Substitutions in a minibinder against a DUF4268 domain

The site on this DUF4268 domain-containing protein from Bacillota poses a mixed chemical problem. A β-strand offers backbone hydrogen bonds, a neighbouring helix mixes greasy and charged side chains, and the sheet carries aromatic rings among glutamates. A binder has to cover the nonpolar surface without leaving polar groups stranded.

The target sequence is MFFRKKADEEMLKFFWAWFEQNEEWIIATSKTDRMAVVNAVDEKLSPAFACYHVEIEFQLGYNDGHGEFFFFDLNKRALRKDAEKLASLMPAKLQQNWTFIIEH

The 91-residue minibinder starts as GIFFIPQKIRGNVFVLNEEINEETLPKLVARLNKRLREVGGKDEIEARALRRILKYLFREMEEFGLPPSAIRNFESADKDGESEIIFDPET

The predicted pose of the binder on its target:
Amino acid sequence: MFFRKKADEEMLKFFWAWFEQNEEWIIATSKTDRMAVVNAVDEKLSPAFACYHVEIEFQLGYNDGHGEFFFFDLNKRALRKDAEKLASLMPAKLQQNWTFIIEH
Amino acid sequence: GIFFIPQKIRGNVFVLNEEINEETLPKLVARLNKRLREVGGKDEIEARALRRILKYLFREMEEFGLPPSAIRNFESADKDGESEIIFDPET
Repeated sequence: MFFRKKADEEMLKFFWAWFEQNEEWIIATSKTDRMAVVNAVDEKLSPAFACYHVEIEFQLGYNDGHGEFFFFDLNKRALRKDAEKLASLMPAKLQQNWTFIIEH
Repeated sequence: GIFFIPQKIRGNVFVLNEEINEETLPKLVARLNKRLREVGGKDEIEARALRRILKYLFREMEEFGLPPSAIRNFESADKDGESEIIFDPET
């Protein structure tokens, strides 16, 4: 079995499809069980980054119909490039209400 | 208003359990600033989580039009009922 040297693009697409399909659950559940939301996002997103052997770091925020997804690049050039790929795969419909932000 | 800021940092999950709006935001920022000062270098993971949360909350204060002075009303909230911050330059 080979570890991939960059994020798995098919898994990145699957993550966004899941996020978009479950957006209502994410927003509603974040009011009462925020741990469940973080665990679900991690479960769907982390496999795409398995090649890095690091735990990805992220933060979610939601304010009056607009969500923000913060992805932390950990000051790693390769990880930032894959975060940019993840951003480029974000569905246009989801972008109407969500902003993807890459930070340190 | 804003109702969550969950974070995952190195296997740790940090969750803000307070609703965020114009009334709660300055108090929350003041409380987290105090916590960050107390944590300092004692817990790098929590300090990093706090700095990321605070960066987000300061931006939200600006978007709500809240001046930085708004947090001063709550900087003494965790003290023995003092309503005023003392900046007395003691010798």

Every structure and binding change described here is a computer prediction, not a measurement.

At the outset, the binder's first strand pairs with the target strand at Phe58 and Leu60, while its second helix lies over target Glu57, Glu68, Phe70 and Phe72. Each design is compared with the parent sequence, meaning the best one so far. From here on, target residues are labelled as such, and all others belong to the binder.

Against the target, the Phe3Asp + Gln7His + Tyr56Thr form is predicted to perform far worse than the parent sequence. The model cannot place it reliably, so there are no new contacts to read. In the parent, Phe3 rests on target Lys31 and Tyr62, Gln7 on target Gln59, and Tyr56 on target Phe70. Removing two rings may cost too much nonpolar surface, though no single substitution can be blamed.

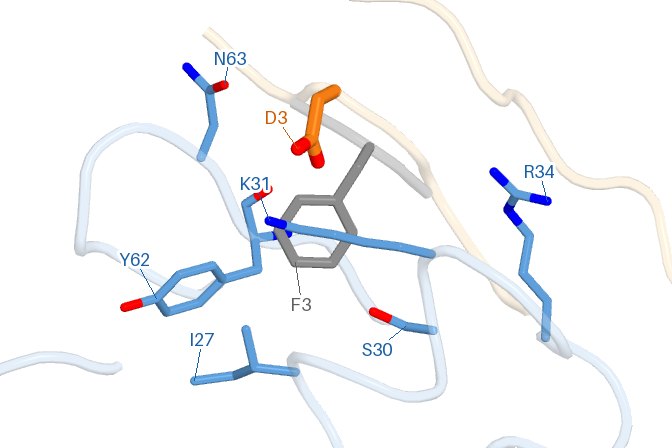
Phe3Asp near target Lys31 and Tyr62, with the old side chain gray, the new one orange and target residues blue. Here and below, any dashes link polar atoms that lie close in one sampled model; the text counts only contacts that most of the models share.

If we introduce Ile5Lys + Lys8Glu + Arg52Gln, we see much looser predicted binding, again without a trustworthy pose. Lys8, on the first strand, forms a salt bridge with target Asp42, and Arg52, on the second helix, forms one with target Glu57. Reversing one charge and erasing the other plausibly spoils both pairings, while Lys5 brings a charge to where isoleucine lay against target Gln59.

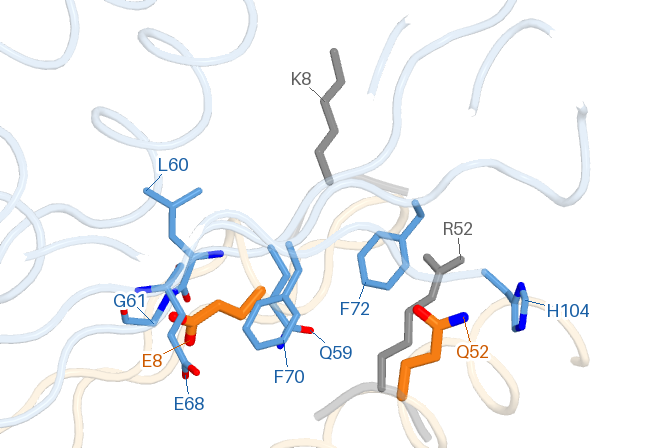
Lys8Glu and Arg52Gln laid onto the parent's pose, with target Gln59, Phe70, Phe72 and His104.

In the event of Gly1Ser + Ile2Pro + Lys55Arg, affinity is expected to decrease. The backbone hydrogen bond from residue 1 to target Asp64 fades to a glancing contact. Pro2 still touches target Asn63, and Arg55 preserves the salt bridge to target Glu103, which Arg59 now joins. The cost may therefore lie at the binder's N-terminus.

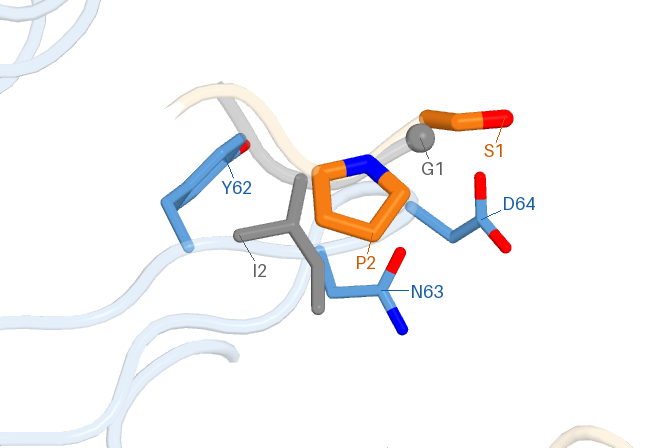
Ile2Pro and Gly1Ser beside target Tyr62, Asn63 and Asp64.

Looking at Pro6Ile + Pro89Glu, the computed binding verdict is strongly favorable. Residue 6 keeps its backbone pairing with target Leu60, but its side-chain contacts shift from target Val38 and Leu60 to Ser30 and Arg34 on the target helix. Ile2 gains a backbone bond to target Asp64, and Phe4 reaches target Ile27. Isoleucine suits a β-strand far better than proline and is the likelier cause, since Glu89 only grazes target Met35. Both substitutions enter the parent sequence.

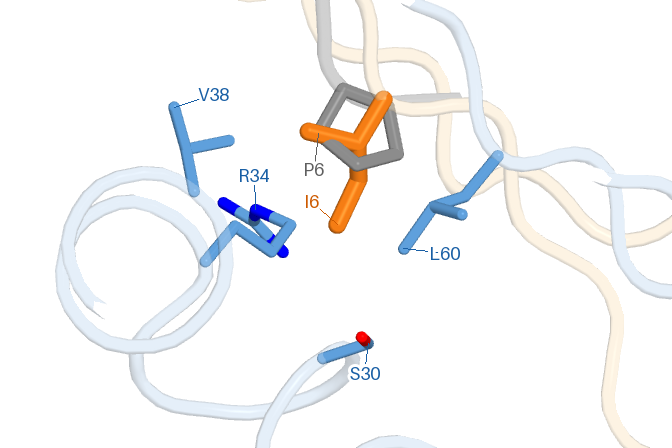
Pro6Ile among target Ser30, Arg34, Val38 and Leu60.

Per the model, Lys8Gln + Arg10Leu + Tyr56Lys probably impairs recognition of the target severely, and no dependable complex emerges. Lys8 in this parent bridges target Asp42 and Glu55, which neutral glutamine cannot do. Lys56 also removes the ring lying on target Gly61 and Phe70. Arg10, in a loop, has only marginal contacts to lose.

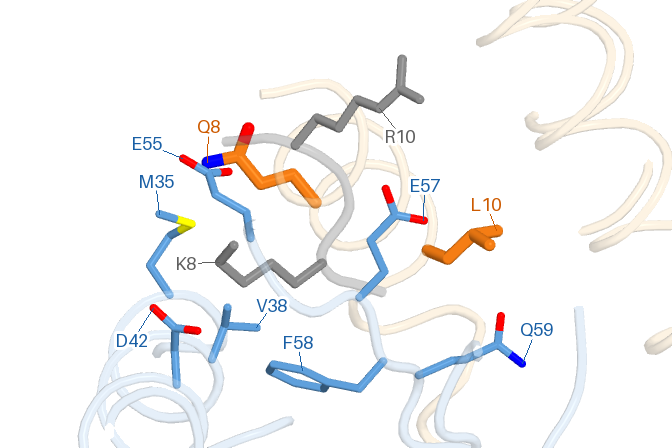
Lys8Gln and Arg10Leu laid onto the parent's pose, near target Asp42, Glu55 and Glu57.

For the Ile2Pro + Tyr56Phe variant, the predicted strength of binding shrinks sharply. Pro2 keeps the contact with target Tyr62 and the backbone bond to target Asp64, but gives up target Ile27 and Lys31. Phe56 retains target Gly61 and Phe70 and adds target Glu68. The visible loss is at position 2, where proline seems unable to reach the target helix.

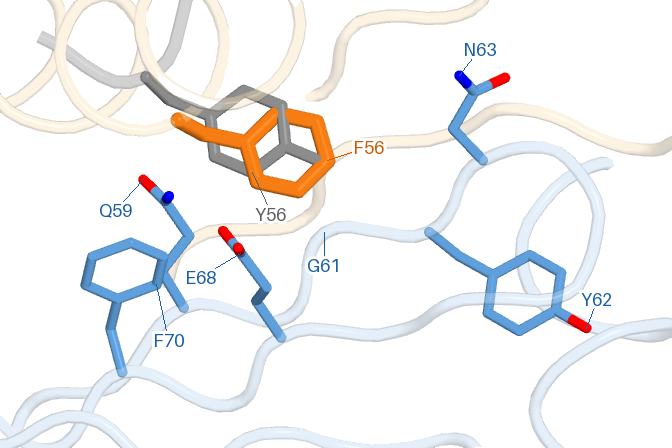
Tyr56Phe near target Gly61, Glu68 and Phe70.

Against the target, the Phe4Leu + Val13Phe + Arg52Tyr form performs far worse in the model than the parent sequence. The smaller Leu4 holds on to target Ser30 but loses side-chain contact with target Ile27 and Tyr62. Tyr52 still covers target Phe72, yet forfeits the salt bridge to target Glu57 and the hydrogen bond to the backbone of target His104. Phe13 meets the same target Met35 and Val38 as valine, so its bulk brings no new partner.

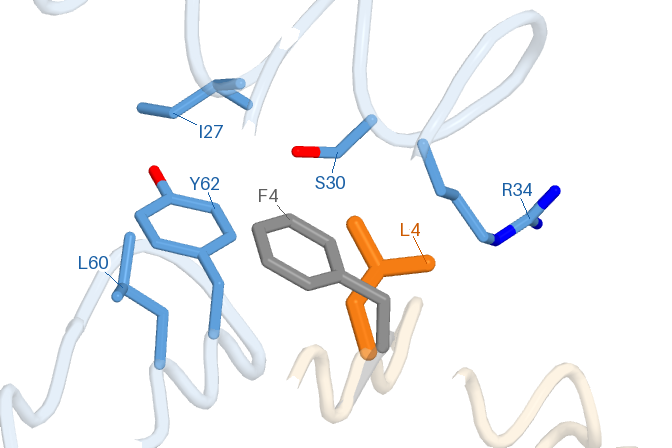
Phe4Leu among target Ile27, Ser30 and Tyr62.

If we introduce Phe3Ser + Tyr56Phe + Glu60Gln, the prediction is tighter binding. Ser3 hydrogen-bonds to target Asn63, which phenylalanine merely leaned on. Gln60 keeps its own bond to that asparagine while removing a negative charge close to target Glu68. Phe56 extends its contacts to target Tyr62 and Glu68, and Ile20 now engages target Asn63. Any of these could help, and all three substitutions are carried forward. Phe56 has now appeared in both a gain and a loss, which shows how much companion substitutions matter.

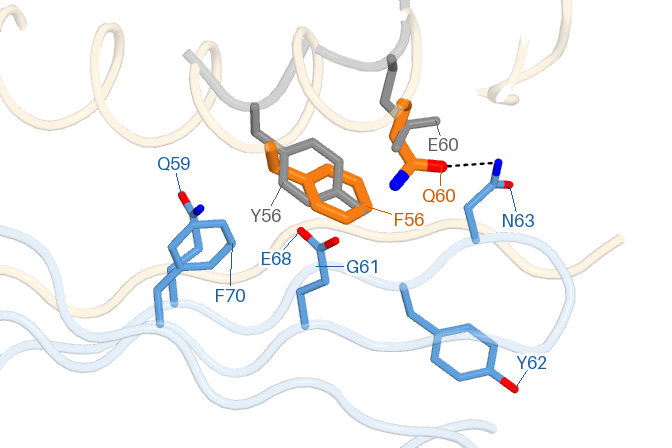
Tyr56Phe and Glu60Gln with target Tyr62, Asn63, Glu68 and Phe70.

In the event of Phe4Ser + Asn17Trp + Arg52Met, modelled affinity drops steeply. Ser4 bonds to the backbone of target Ser30 but abandons the ring's packing on target Ile27 and Tyr62, and nearby Ile2 loses its hold as well. Met52 spreads over target Phe70, Phe72 and Glu103 without replacing arginine's bonds to target Glu57 and His104. Those new contacts, and that of Trp17 with target Lys31, apparently do not compensate.

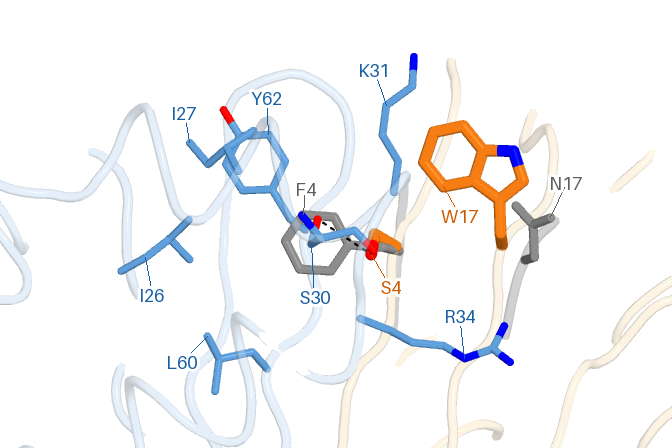
Phe4Ser and Asn17Trp near target Ile27, Ser30, Lys31 and Tyr62.

Looking at Ile6Asp + Lys8Phe + Arg59Glu, the predicted verdict is strongly unfavorable, and the binding mode is left uncertain. Each substitution has a plausible cost. Asp6 puts a charge where isoleucine meets target Val37 and Val38, Phe8 cannot pair with target Glu55, and Glu59 turns a salt bridge with target Glu68 into a likely repulsion.

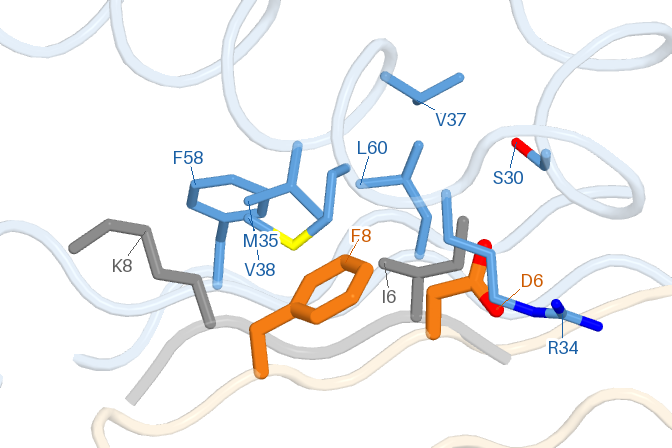
Lys8Phe and Ile6Asp laid onto the parent's pose, with target Arg34, Val37, Val38 and Phe58.

Per the model, Ile5His + Lys8Thr + Arg52Tyr probably weakens recognition greatly, leaving no credible docked structure. Lys8 and Arg52 each combine a long stem, lying on target Val38 and Phe72 respectively, with a positive tip that meets a target carboxylate. Neither threonine nor tyrosine offers both features. His5 also makes the contact with target Gln59 more polar.

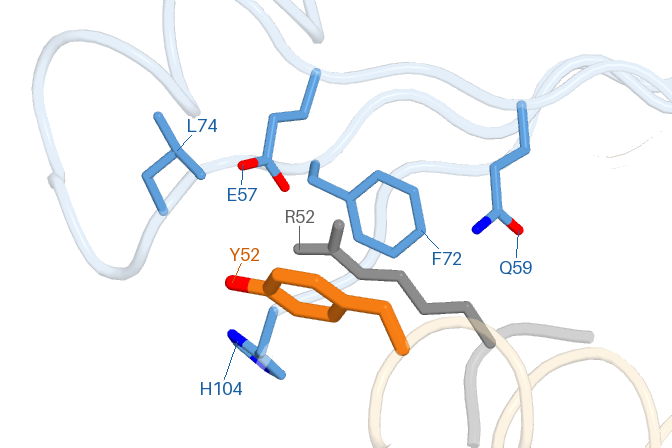
Arg52Tyr near target Glu57, Phe72 and His104.

For the Gln7Leu + Ile9Ala variant, the computed strength of binding persists. Leu7 trades a hydrogen bond to target Gln59 for contact with target Phe72, and Ala9 still touches target Glu57. Arg10 gains backbone bonds to target Glu55 and Glu57, while Ile6 slips off target Val37 and Val38. The gains and losses seem to cancel, and the parent sequence stays as it is.

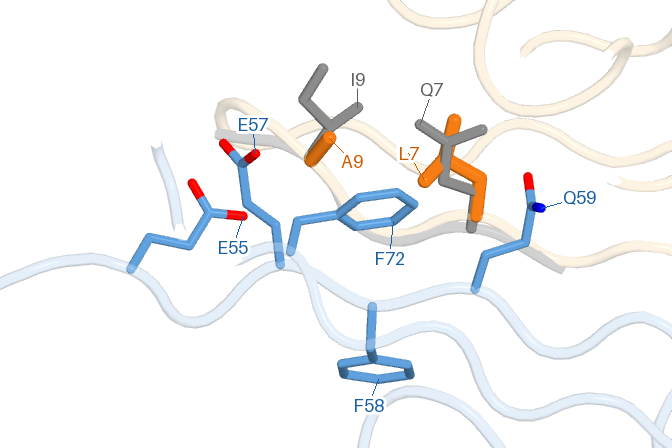
Gln7Leu and Ile9Ala with target Glu57, Gln59 and Phe72.

Against the target, the Ile9Met + Phe56Leu + Gln60Asn form is expected to fall far short of the parent sequence. Leu56 touches target Gln59 and Phe70 but no longer covers target Gly61, Tyr62 or Glu68. Glycine has no side chain, so it leaves a shallow space that a flat ring may fill better. Met9 keeps its contact with target Glu57 and Asn60 adds a bond to target Glu68, but Ile2 and Ser3 each lose a hydrogen bond.

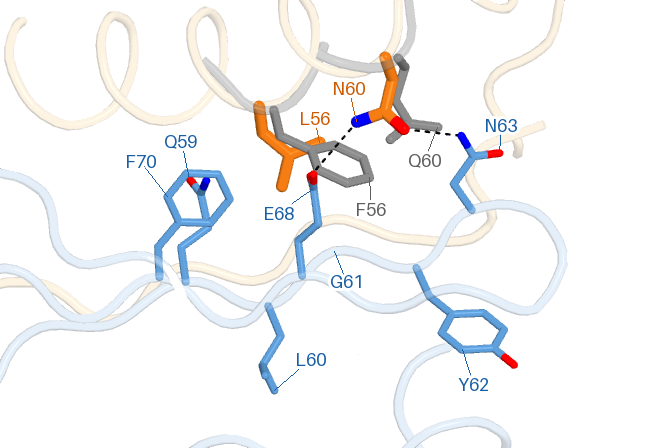
Phe56Leu and Gln60Asn with target Gly61, Asn63, Glu68 and Phe70.

If we introduce Ile5Leu + Phe56Tyr, we can expect looser binding. Leu5 lies on target Gln59 as isoleucine does, but the backbone bonds from Arg52 and Ile53 to that glutamine disappear. The restored Tyr56 covers target Gly61 and Phe70 while losing target Tyr62 and Glu68. Either the added hydroxyl or leucine's different branching could be shifting the binder's helix.

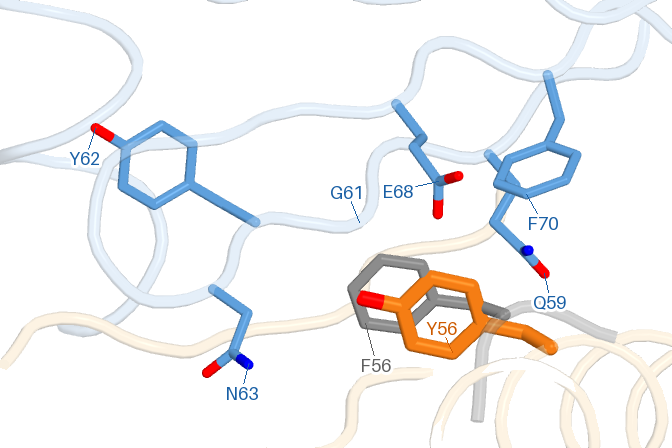
Phe56Tyr near target Gly61, Tyr62, Glu68 and Phe70.

In the event of Ile5Lys + Arg59His + Glu90Asp, predicted affinity decreases greatly, and the model settles on no reliable arrangement. Arg59 lies across target Phe70 and Ile101 and pairs with target Glu68, a job for which histidine is short and mostly uncharged. Lys5 again puts a charge against target Gln59. Asp90 simply retains the negative charge that sits near target Asp42 in the parent.

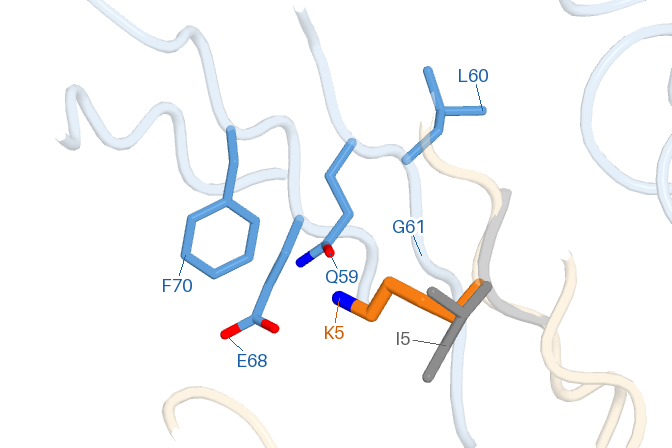
Ile5Lys near target Gln59, Leu60 and Gly61.

Looking at Arg52Asn + Phe56Trp + Ile86Gln, the model's binding verdict is heavily unfavorable. Asn52 stays near target Gln59 and Phe72 but loses the bonds to target Glu57 and His104. Trp56 keeps all of phenylalanine's partners and adds target Asn63, although Ile20 loses its bond to that residue, perhaps through crowding. Gln86 gives up only a faint contact with target Arg34. The missing arginine is a likely cause, but tryptophan may share the blame.

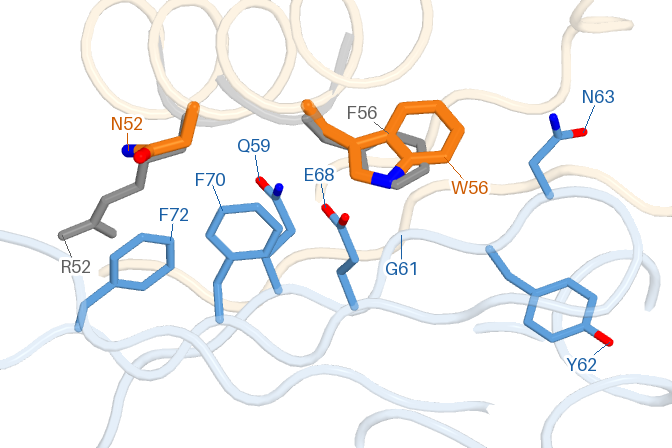
Phe56Trp and Arg52Asn with target Gly61, Asn63, Phe70 and Phe72.

Per the model, Gln7Lys + Lys8Ala + Ile20Gly probably does serious harm to recognition, with no convincing pose. Adjacent side chains on a strand point in opposite directions, so Lys7 is unlikely to stand in for Lys8 at target Val38 and Glu55. The substitutions also remove the Gln7 amide that bonds to target Gln59 and the Ile20 side chain that rests on target Asn63.

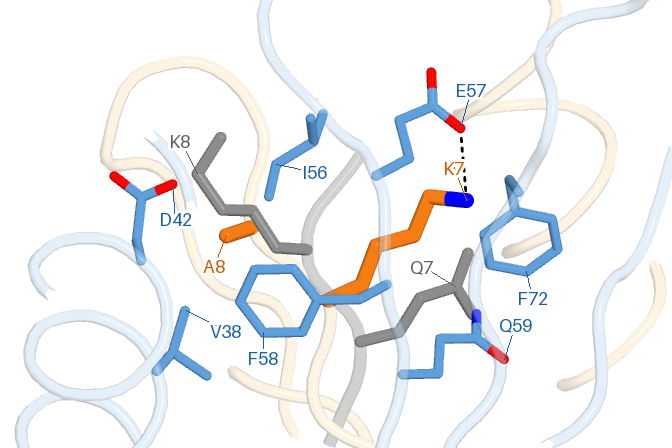
Lys8Ala and Gln7Lys with target Val38, Asp42, Phe58 and Gln59.

For the Gly1Tyr + Phe4Tyr + Phe56Met variant, modelled binding strength shrinks a great deal. Tyr1 makes a backbone bond to target Asn63, and Tyr4 swaps packing on target Ile27 for a bond to its backbone. Between them, Ile2 loses its contacts with target Ile27, Tyr62 and Asp64. Met56 keeps only target Phe70. The new hydrogen bonds appear to be a poor exchange for the lost packing.

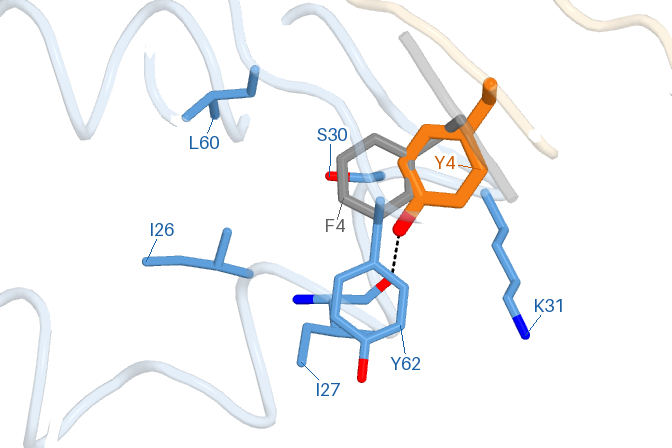
Phe4Tyr among target Ile27, Ser30, Lys31 and Tyr62.

Against the target, the Ile5Val + Glu19Pro + Phe87Ser form is predicted to outperform the parent sequence. Val5 lies on target Gln59 just as isoleucine does, and positions 19 and 87 make no lasting target contact before or after. These contacts do not explain the gain, which might come from a subtler fit or from the binder's own fold. All three substitutions are kept.

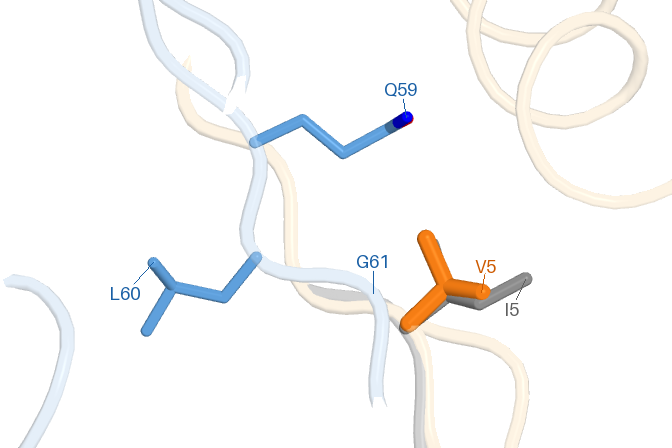
Ile5Val beside target Gln59, Leu60 and Gly61.

That design is the best overall, with a confidently modelled interface and far better predicted binding than the start. It carries Phe3Ser + Ile5Val + Pro6Ile + Glu19Pro + Tyr56Phe + Glu60Gln + Phe87Ser + Pro89Glu.

Its sequence is GISFVIQKIRGNVFVLNEPINEETLPKLVARLNKRLREVGGKDEIEARALRRILKFLFRQMEEFGLPPSAIRNFESADKDGESEIISDEET

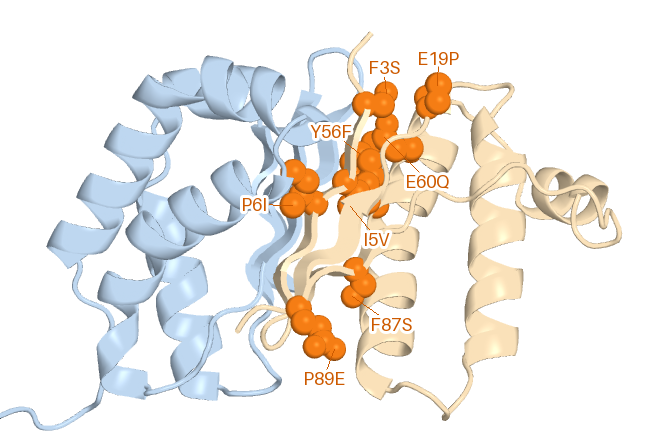
The whole final complex, with the target pale blue, the binder pale orange and side chains that differ from the start as orange spheres.

Because substitutions always came in groups, the preferences at single positions are inferences. The predictions favor a first strand that pairs with the target backbone at Phe58, Leu60 and Tyr62, with Ile2, Phe4 and Ile6 turning nonpolar side chains toward the target helix. Position 5 does best with a small β-branched residue against target Gln59, while positions 7 and 9 tolerate some change. On the binder's second helix, Phe56 is favored over target Gly61 and Phe70, and the neutral, polar Gln60 joins Ser3 in bonding to target Asn63.

The predictions also favor long, positive side chains facing the target's acids: Lys8 for target Asp42 and Glu55, Arg52 for target Glu57, and Arg59 for target Glu68. Every design that replaces one of these fares far worse, and every replacement of Lys8 comes with the loss of a reliable pose. The other things to avoid are proline at positions 2 and 6, replacing Phe4, charge at positions 5 and 6, a nonaromatic residue at position 56, and a negative charge beside target Glu68.